# Fitting a nanobody to the loops and helix end of a UBC core domain

How does a binder grip a surface that mixes greasy side chains with acidic ones and exposed backbone? It has to cover the nonpolar groups while offering partners to any polar atoms it takes away from water. That was the problem posed by this site on a UBC core domain-containing protein from an Acidobacteriota bacterium. All structures and outcomes here were computed, and none was measured in an experiment.

Target sequence: MQQDQFVRSRFPHFRRTTNRGDRIKWRGTLQPSPRSDLYDVEIAYEIPCRPHIQVVTPRLTTWGDLKRQPHTFRDGSLCVHQAHEWHGNKLIAETIIPWTCLWLAFYETWLETGCWLGEGTHPDLPEHSPFGEIVGAAA

Starting nanobody: QVQLQESGGGLVQAGGSLRLSCAASGNTSSIARMGWYRQAPGKEREFVAGIRESDTDYADSVKGRFTISRDNAKNTVYLQMNSLKPEDTAVYYCAAILRGKGGPYWGQGTQVTVSS

Modelled complex:
Amino acid sequence: MQQDQFVRSRFPHFRRTTNRGDRIKWRGTLQPSPRSDLYDVEIAYEIPCRPHIQVVTPRLTTWGDLKRQPHTFRDGSLCVHQAHEWHGNKLIAETIIPWTCLWLAFYETWLETGCWLGEGTHPDLPEHSPFGEIVGAAA
Amino acid sequence: QVQLQESGGGLVQAGGSLRLSCAASGNTSSIARMGWYRQAPGKEREFVAGIRESDTDYADSVKGRFTISRDNAKNTVYLQMNSLKPEDTAVYYCAAILRGKGGPYWGQGTQVTVSS
Repeated sequence: MQQDQFVRSRFPHFRRTTNRGDRIKWRGTLQPSPRSDLYDVEIAYEIPCRPHIQVVTPRLTTWGDLKRQPHTFRDGSLCVHQAHEWHGNKLIAETIIPWTCLWLAFYETWLETGCWLGEGTHPDLPEHSPFGEIVGAAA
Repeated sequence: QVQLQESGGGLVQAGGSLRLSCAASGNTSSIARMGWYRQAPGKEREFVAGIRESDTDYADSVKGRFTISRDNAKNTVYLQMNSLKPEDTAVYYCAAILRGKGGPYWGQGTQVTVSS
């Protein structure tokens, strides 16, 4: 699958954990900033479904009376984009993985401040993203 | 690292008052928020009160009876508990959110028992 080639090229520390058939998974570590926790994430992709993202470790948490983090689905997977922002013709390595890293940064800031800064629409990401080099890429 | 030490728990009659303290030590400049949770026997740990700079937040069950405050010079957070009820009986835990990290860091807890 063309997606796997680009994921391994951009994030050489991500490992493919291939399931049989039309489903592929990757597992790797993201660190939104040098002071952030290290997050072990799994991304599952099965055409024609949108990618499914879970944080394997550490266990995500909340503060105060909140029962769960914003921008998650009922199963705890991450909602890293609006429905119209992603289609199967986009590269996971250029969208989903950077957006997951950004989601984790918003999560850490949300714990600190109570404010979720990720209410906007994502721009298209060129090879040289405005976020700079994604933390958790090859060191 | 940050360490949190609770004190001030004990036994009190219903309608009485207690003041809990949580002293933070270690890398205290990394602390963004502090607060209190409690856990009664057989129940899940629940939020009581939190403080960030001058911004405070309370669980509905304690509003008007509990007050959280902070002494920045001593890196200490206080919980003034008034009009105590038997249902306030629990282990009270200090919690902190550190800048750029996920999840609370916990103290060891202090027992509060309110007799009728």

Residues are numbered sequentially along each chain, without an antibody numbering scheme. In the starting model, binder residues R33, Y37, F47, A95 and I97 surrounded W63, a tryptophan on a target loop. All three of the nanobody's binding loops (CDRs) met a helix end at target L111, E112 and T113, and CDR3 also reached target R35, D37 and T61.

## Trial 1: A32V and E53G

Next to the starting design, this variant was predicted to bind about equally well. In CDR1, V32 rested against target E112 as alanine had, while position 53 in CDR2 made no lasting contact in either form. Binder G100 gained a backbone hydrogen bond to E112, and binder R99 lost its salt bridge to it, perhaps an even trade. The starting sequence remained the working design.

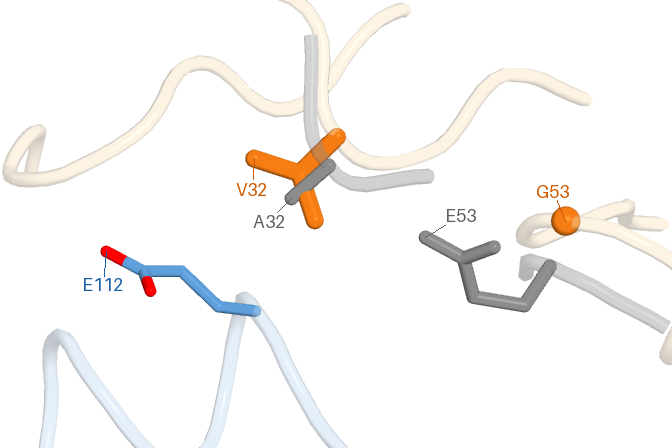
A32V and E53G with target E112, showing old side chains in gray, new ones in orange and the target in blue. Only one of the repeated predictions is pictured each time, with dashes for its possible hydrogen bonds; the text follows the consensus of the predictions, so the two can differ.

## Trial 2: A32V and G103V

These swaps brought a predicted improvement in binding. In CDR3, G103 had only grazed target T61, Y107 and L111, whereas V103 settled against target P58. V32 still touched target E112, which again gained the G100 bond and lost the R99 salt bridge, as well as its packing with binder R33.

Valine against proline is a natural nonpolar pairing and a plausible source of the gain, though neither swap was tested alone. Both entered the working design.

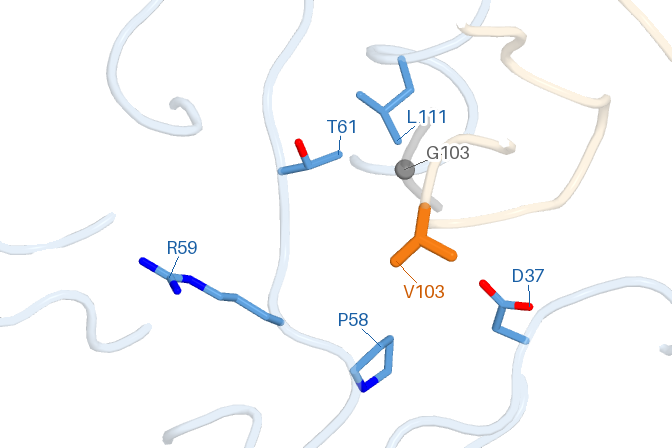
G103V with target D37, P58, R59, T61 and L111.

## Trial 3: L98W and V103I

With these CDR3 swaps, predicted binding weakened. L98 had made no stable contact, and the much larger tryptophan merely brushed target E112. I103 lay against target P58 just as valine had. The contacts did not explain the loss, and neither swap was kept.

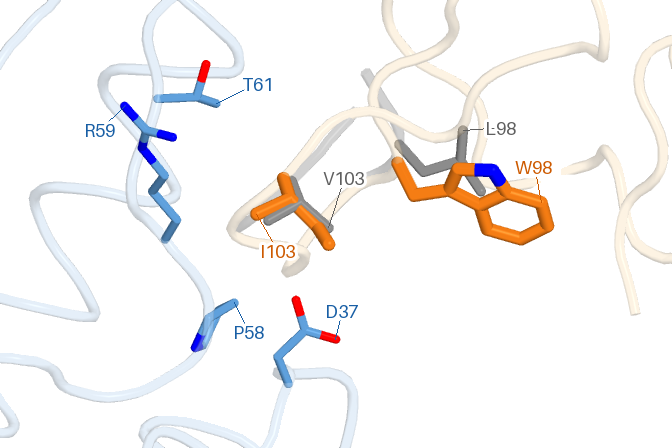
V103I and L98W with target D37, P58, R59 and T61.

## Trial 4: R33N and G102Y

Compared with the working design, this variant was predicted to bind far worse. In CDR1, R33 had lain against target W63 while hydrogen bonding to the backbone of L111 and E112. Arginine suits such a spot, since a helix end exposes carbonyls that need donors. In CDR3, the backbone of G102 had bonded to target D37 and Y107.

The variant could not be placed reliably on the target, so its contacts were unknown. Either swap might have been responsible, and both were dropped.

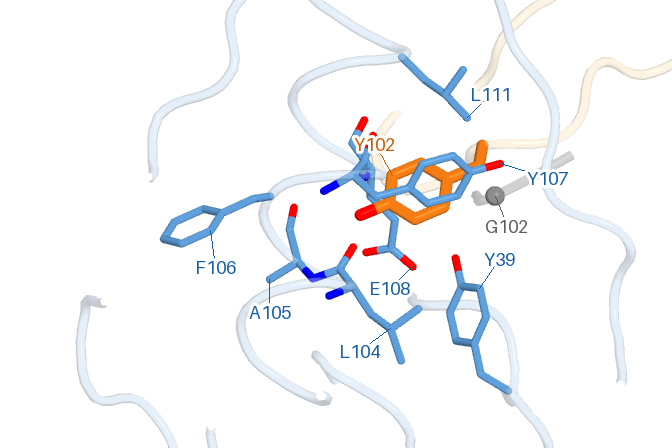
G102Y laid onto the earlier design's pose, with target residues including Y39, Y107, E108 and L111.

## Trial 5: P104Y

The computed result of P104Y was a loss of binding. This CDR3 proline had touched target T61. Tyrosine kept that contact, reached W63 and hydrogen bonded to the backbone of T62, but binder R52 and G100 lost their hydrogen bonds to target E112. Accommodating the ring may have disturbed the fit elsewhere, and the swap was set aside.

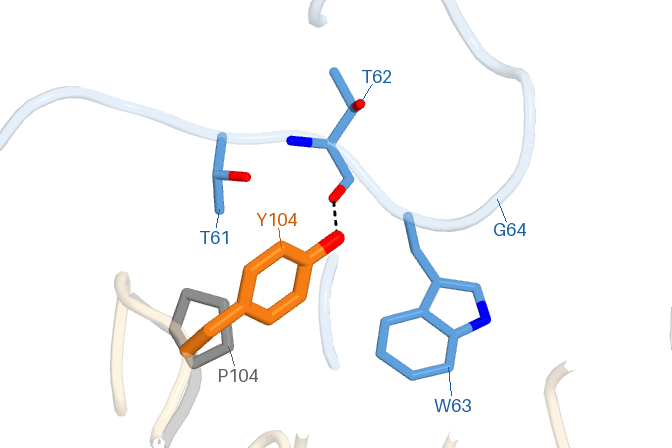
P104Y with target T61, T62, W63 and G64.

## Trial 6: G102T

With G102T, modelled binding weakened sharply. Where glycine had bonded to target D37 and Y107, the threonine variant gave no trustworthy arrangement at all. Glycine can approach a surface closely and adopt backbone angles that a branched residue resists, and either property may have mattered. The working design kept G102.

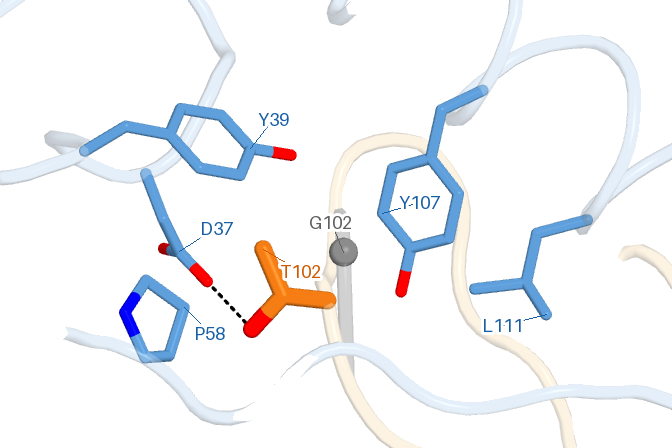
G102T with target D37, Y39, P58, Y107 and L111.

## Trial 7: G102K

Next to the working design, the G102K variant was expected to bind far worse. Lysine might seem a good partner for acidic target D37, but no dependable complex emerged. Preserving glycine's close backbone bonds was probably worth more than adding a complementary charge, and the swap was discarded.

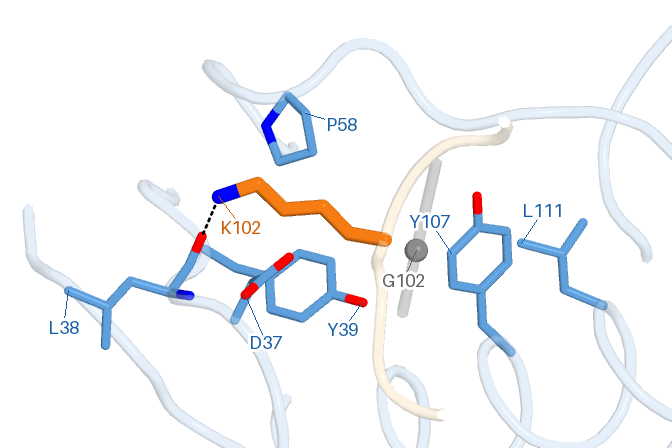
G102K with target D37, L38, Y39, P58, Y107 and L111.

## Trial 8: R52I and V103Y

Taking on this pair led to a predicted loss of binding. In CDR2, R52 had hydrogen bonded to the backbone of target E112 and leaned on T113. Isoleucine, whose side chain has no donor, only skimmed E112. Y103 kept the contact with target P58 and added packing and a hydrogen bond to D37, while binder I97 picked up E112.

Losing the arginine may have outweighed these additions, although the tyrosine could have carried its own cost. Neither swap was retained.

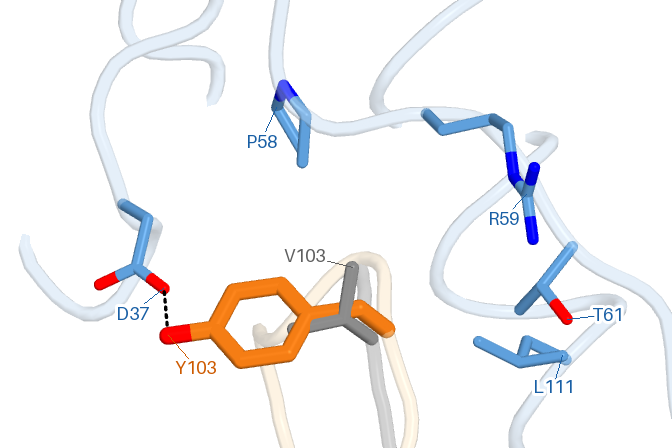
V103Y with target D37, P58, R59, T61 and L111.

## Trial 9: G35D

With G35D, predicted binding fell steeply. G35 in CDR1 had been just within reach of target W63, and the variant had no reliable placement. Glycine probably left room for the tryptophan ring, whereas aspartate would put bulk and charge into a largely nonpolar pocket. Glycine stayed.

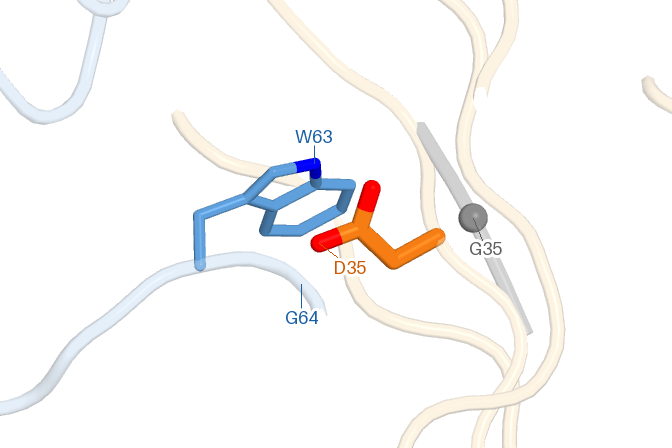
G35D laid onto the earlier design's pose, with target W63 and G64.

## Trial 10: G35F and Y58H

Against the working design, this variant was computed to bind far worse. F35 did contact target W63, but binder Y37 and I97 lost their hold on that ring, and Y37 lost its hydrogen bond to the backbone of target G64. Position 58 in CDR2 made no steady contact before or after.

A restored salt bridge from R99 to target E112 and a backbone bond from V103 to target D37 did not compensate. Phenylalanine may have crowded W63 out of its pocket, though it was not tested alone. Both swaps were dropped.

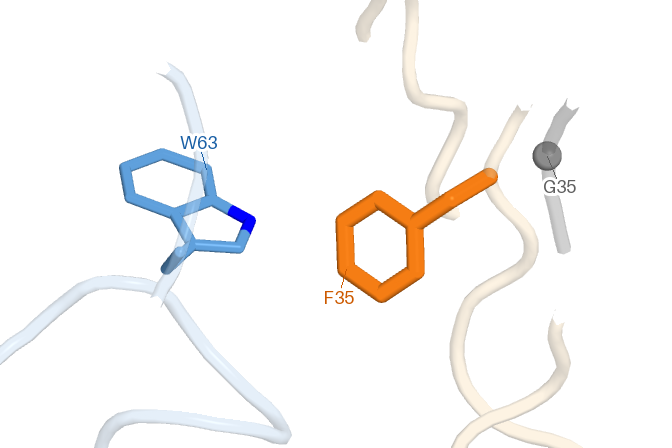
G35F with target W63.

## Trial 11: R33L and G100N

The modelled result of these swaps was a large loss of binding. L33 still touched target W63 but could not replace arginine's bonds to the helix end. In CDR3, N100 lay against target R35, and glycine's backbone bond to E112 was gone.

Binder Y37 left target W63 and G64 to bond with the backbone of T62, and binder D60 came close to the like charge of target D65. Although R99 regained its salt bridge, the pattern suggested a shifted, poorer fit. The working design was unchanged.

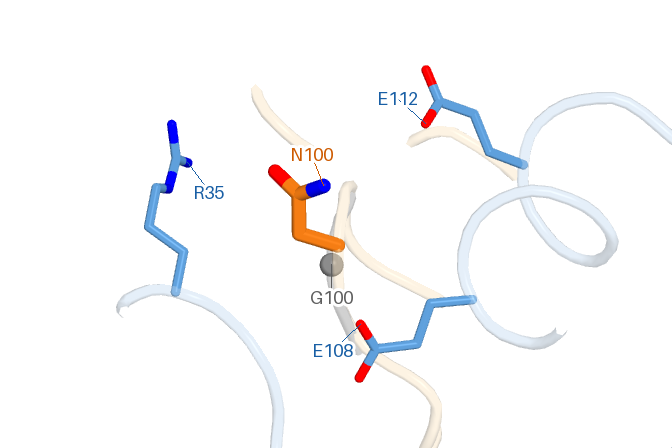
G100N with target R35, E108 and E112.

## Trial 12: R33Y

With R33Y, expected binding weakened greatly, and the model could not settle on a bound arrangement. This lone swap showed that position 33 mattered in its own right. A rigid ring presumably could not both lie along target W63 and donate hydrogen bonds to L111 and E112. Arginine stayed.

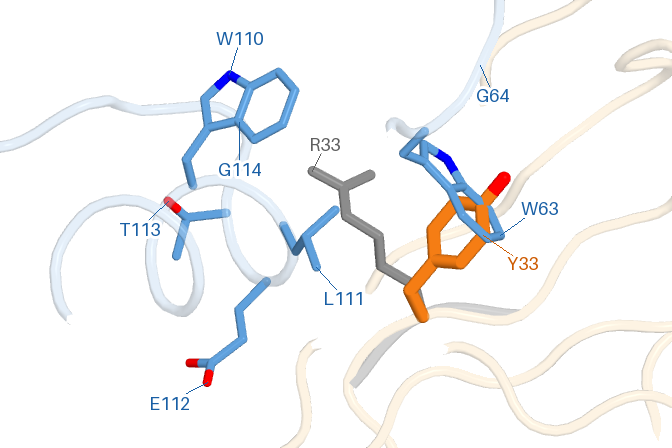
R33Y laid onto the earlier design's pose, with target residues including W63, L111, E112 and T113.

## Trial 13: R33K and G102S

Next to the working design, this variant was predicted to bind worse. K33 preserved arginine's contact with target W63 and its backbone bonds to L111 and E112, and also packed against E112. S102 kept the backbone bonds to target D37 and Y107, adding a hydrogen bond to D37 and packing against D37 and Y39.

These conservative swaps cost less than the earlier changes at either position, but the contacts did not explain the remaining loss. Neither was kept.

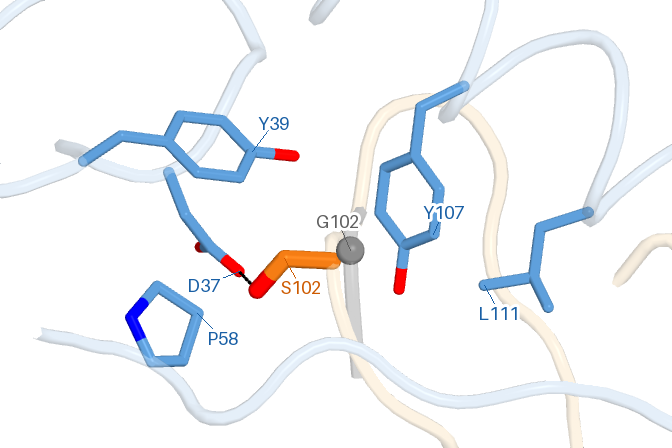
G102S with target D37, Y39, P58, Y107 and L111.

## Trial 14: P104K

Taking on P104K produced a predicted improvement in binding. Proline had simply rested on target T61. Lysine hydrogen bonded to T61 and to the backbone of T62 while lying against W63, and binder R33 regained its packing with target E112.

Tyrosine had reached the same target residues, but at the expense of binder G100's bond to E112. Lysine's slender, flexible chain may have fitted with less disturbance. The swap joined the working design.

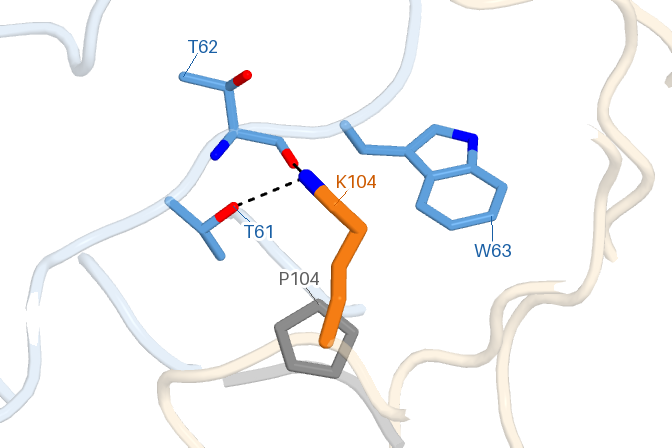
P104K with target T61, T62 and W63.

## Trial 15: A95F

With A95F, computed binding dropped sharply. A95, at the base of CDR3, had touched target W63, but phenylalanine found no stable target contact. Binder Y37 lost both W63 and its bond to target G64, and G100 lost its bond to target E112, while the R99 salt bridge returned. As at position 35, added bulk appeared to spoil the tryptophan's pocket. Alanine was retained.

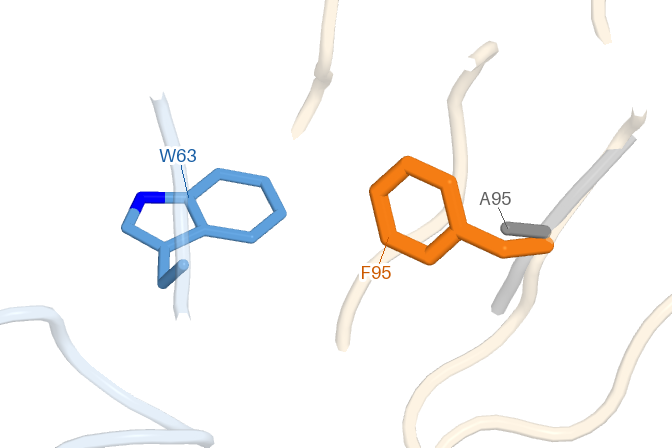
A95F with target W63.

## The final design: A32V, G103V and P104K

Best design overall: QVQLQESGGGLVQAGGSLRLSCAASGNTSSIVRMGWYRQAPGKEREFVAGIRESDTDYADSVKGRFTISRDNAKNTVYLQMNSLKPEDTAVYYCAAILRGKGVKYWGQGTQVTVSS

This design was predicted to bind far better than the starting nanobody, and its interface was modelled with confidence.

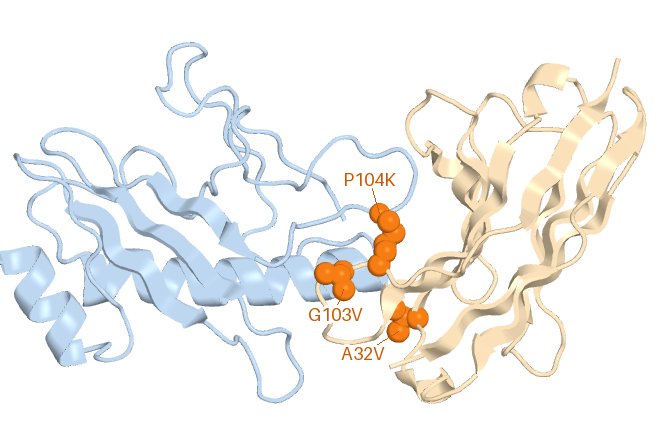
The whole final complex, with the target in pale blue, the binder in pale orange and the side chains changed by A32V, G103V and P104K as orange spheres.

## What this target wants from a binder

The predictions favored a pocket for target W63, lined by binder R33, I97 and the framework aromatics Y37 and F47, with small G35 and A95 apparently leaving room for the ring. At the target's helix end, they favored R33 as a donor to the backbone of L111, E112 and T113, supported by binder V32, R52, R99 and G100.

Along CDR3, the preferred design had K101 beside target R35 and D37, glycine at 102 bonding to D37 and Y107, a compact nonpolar valine at 103 against target P58, and a flexible lysine at 104 spanning target T61 to W63.

The predictions argued against enlarging binder positions 35, 95 or 102, replacing R33, or putting tyrosine at 104. Extra contacts alone were a poor guide: the salt bridge from binder R99 to target E112 returned in several of the least favored variants, each of which had lost Y37's hold on target W63 and G64.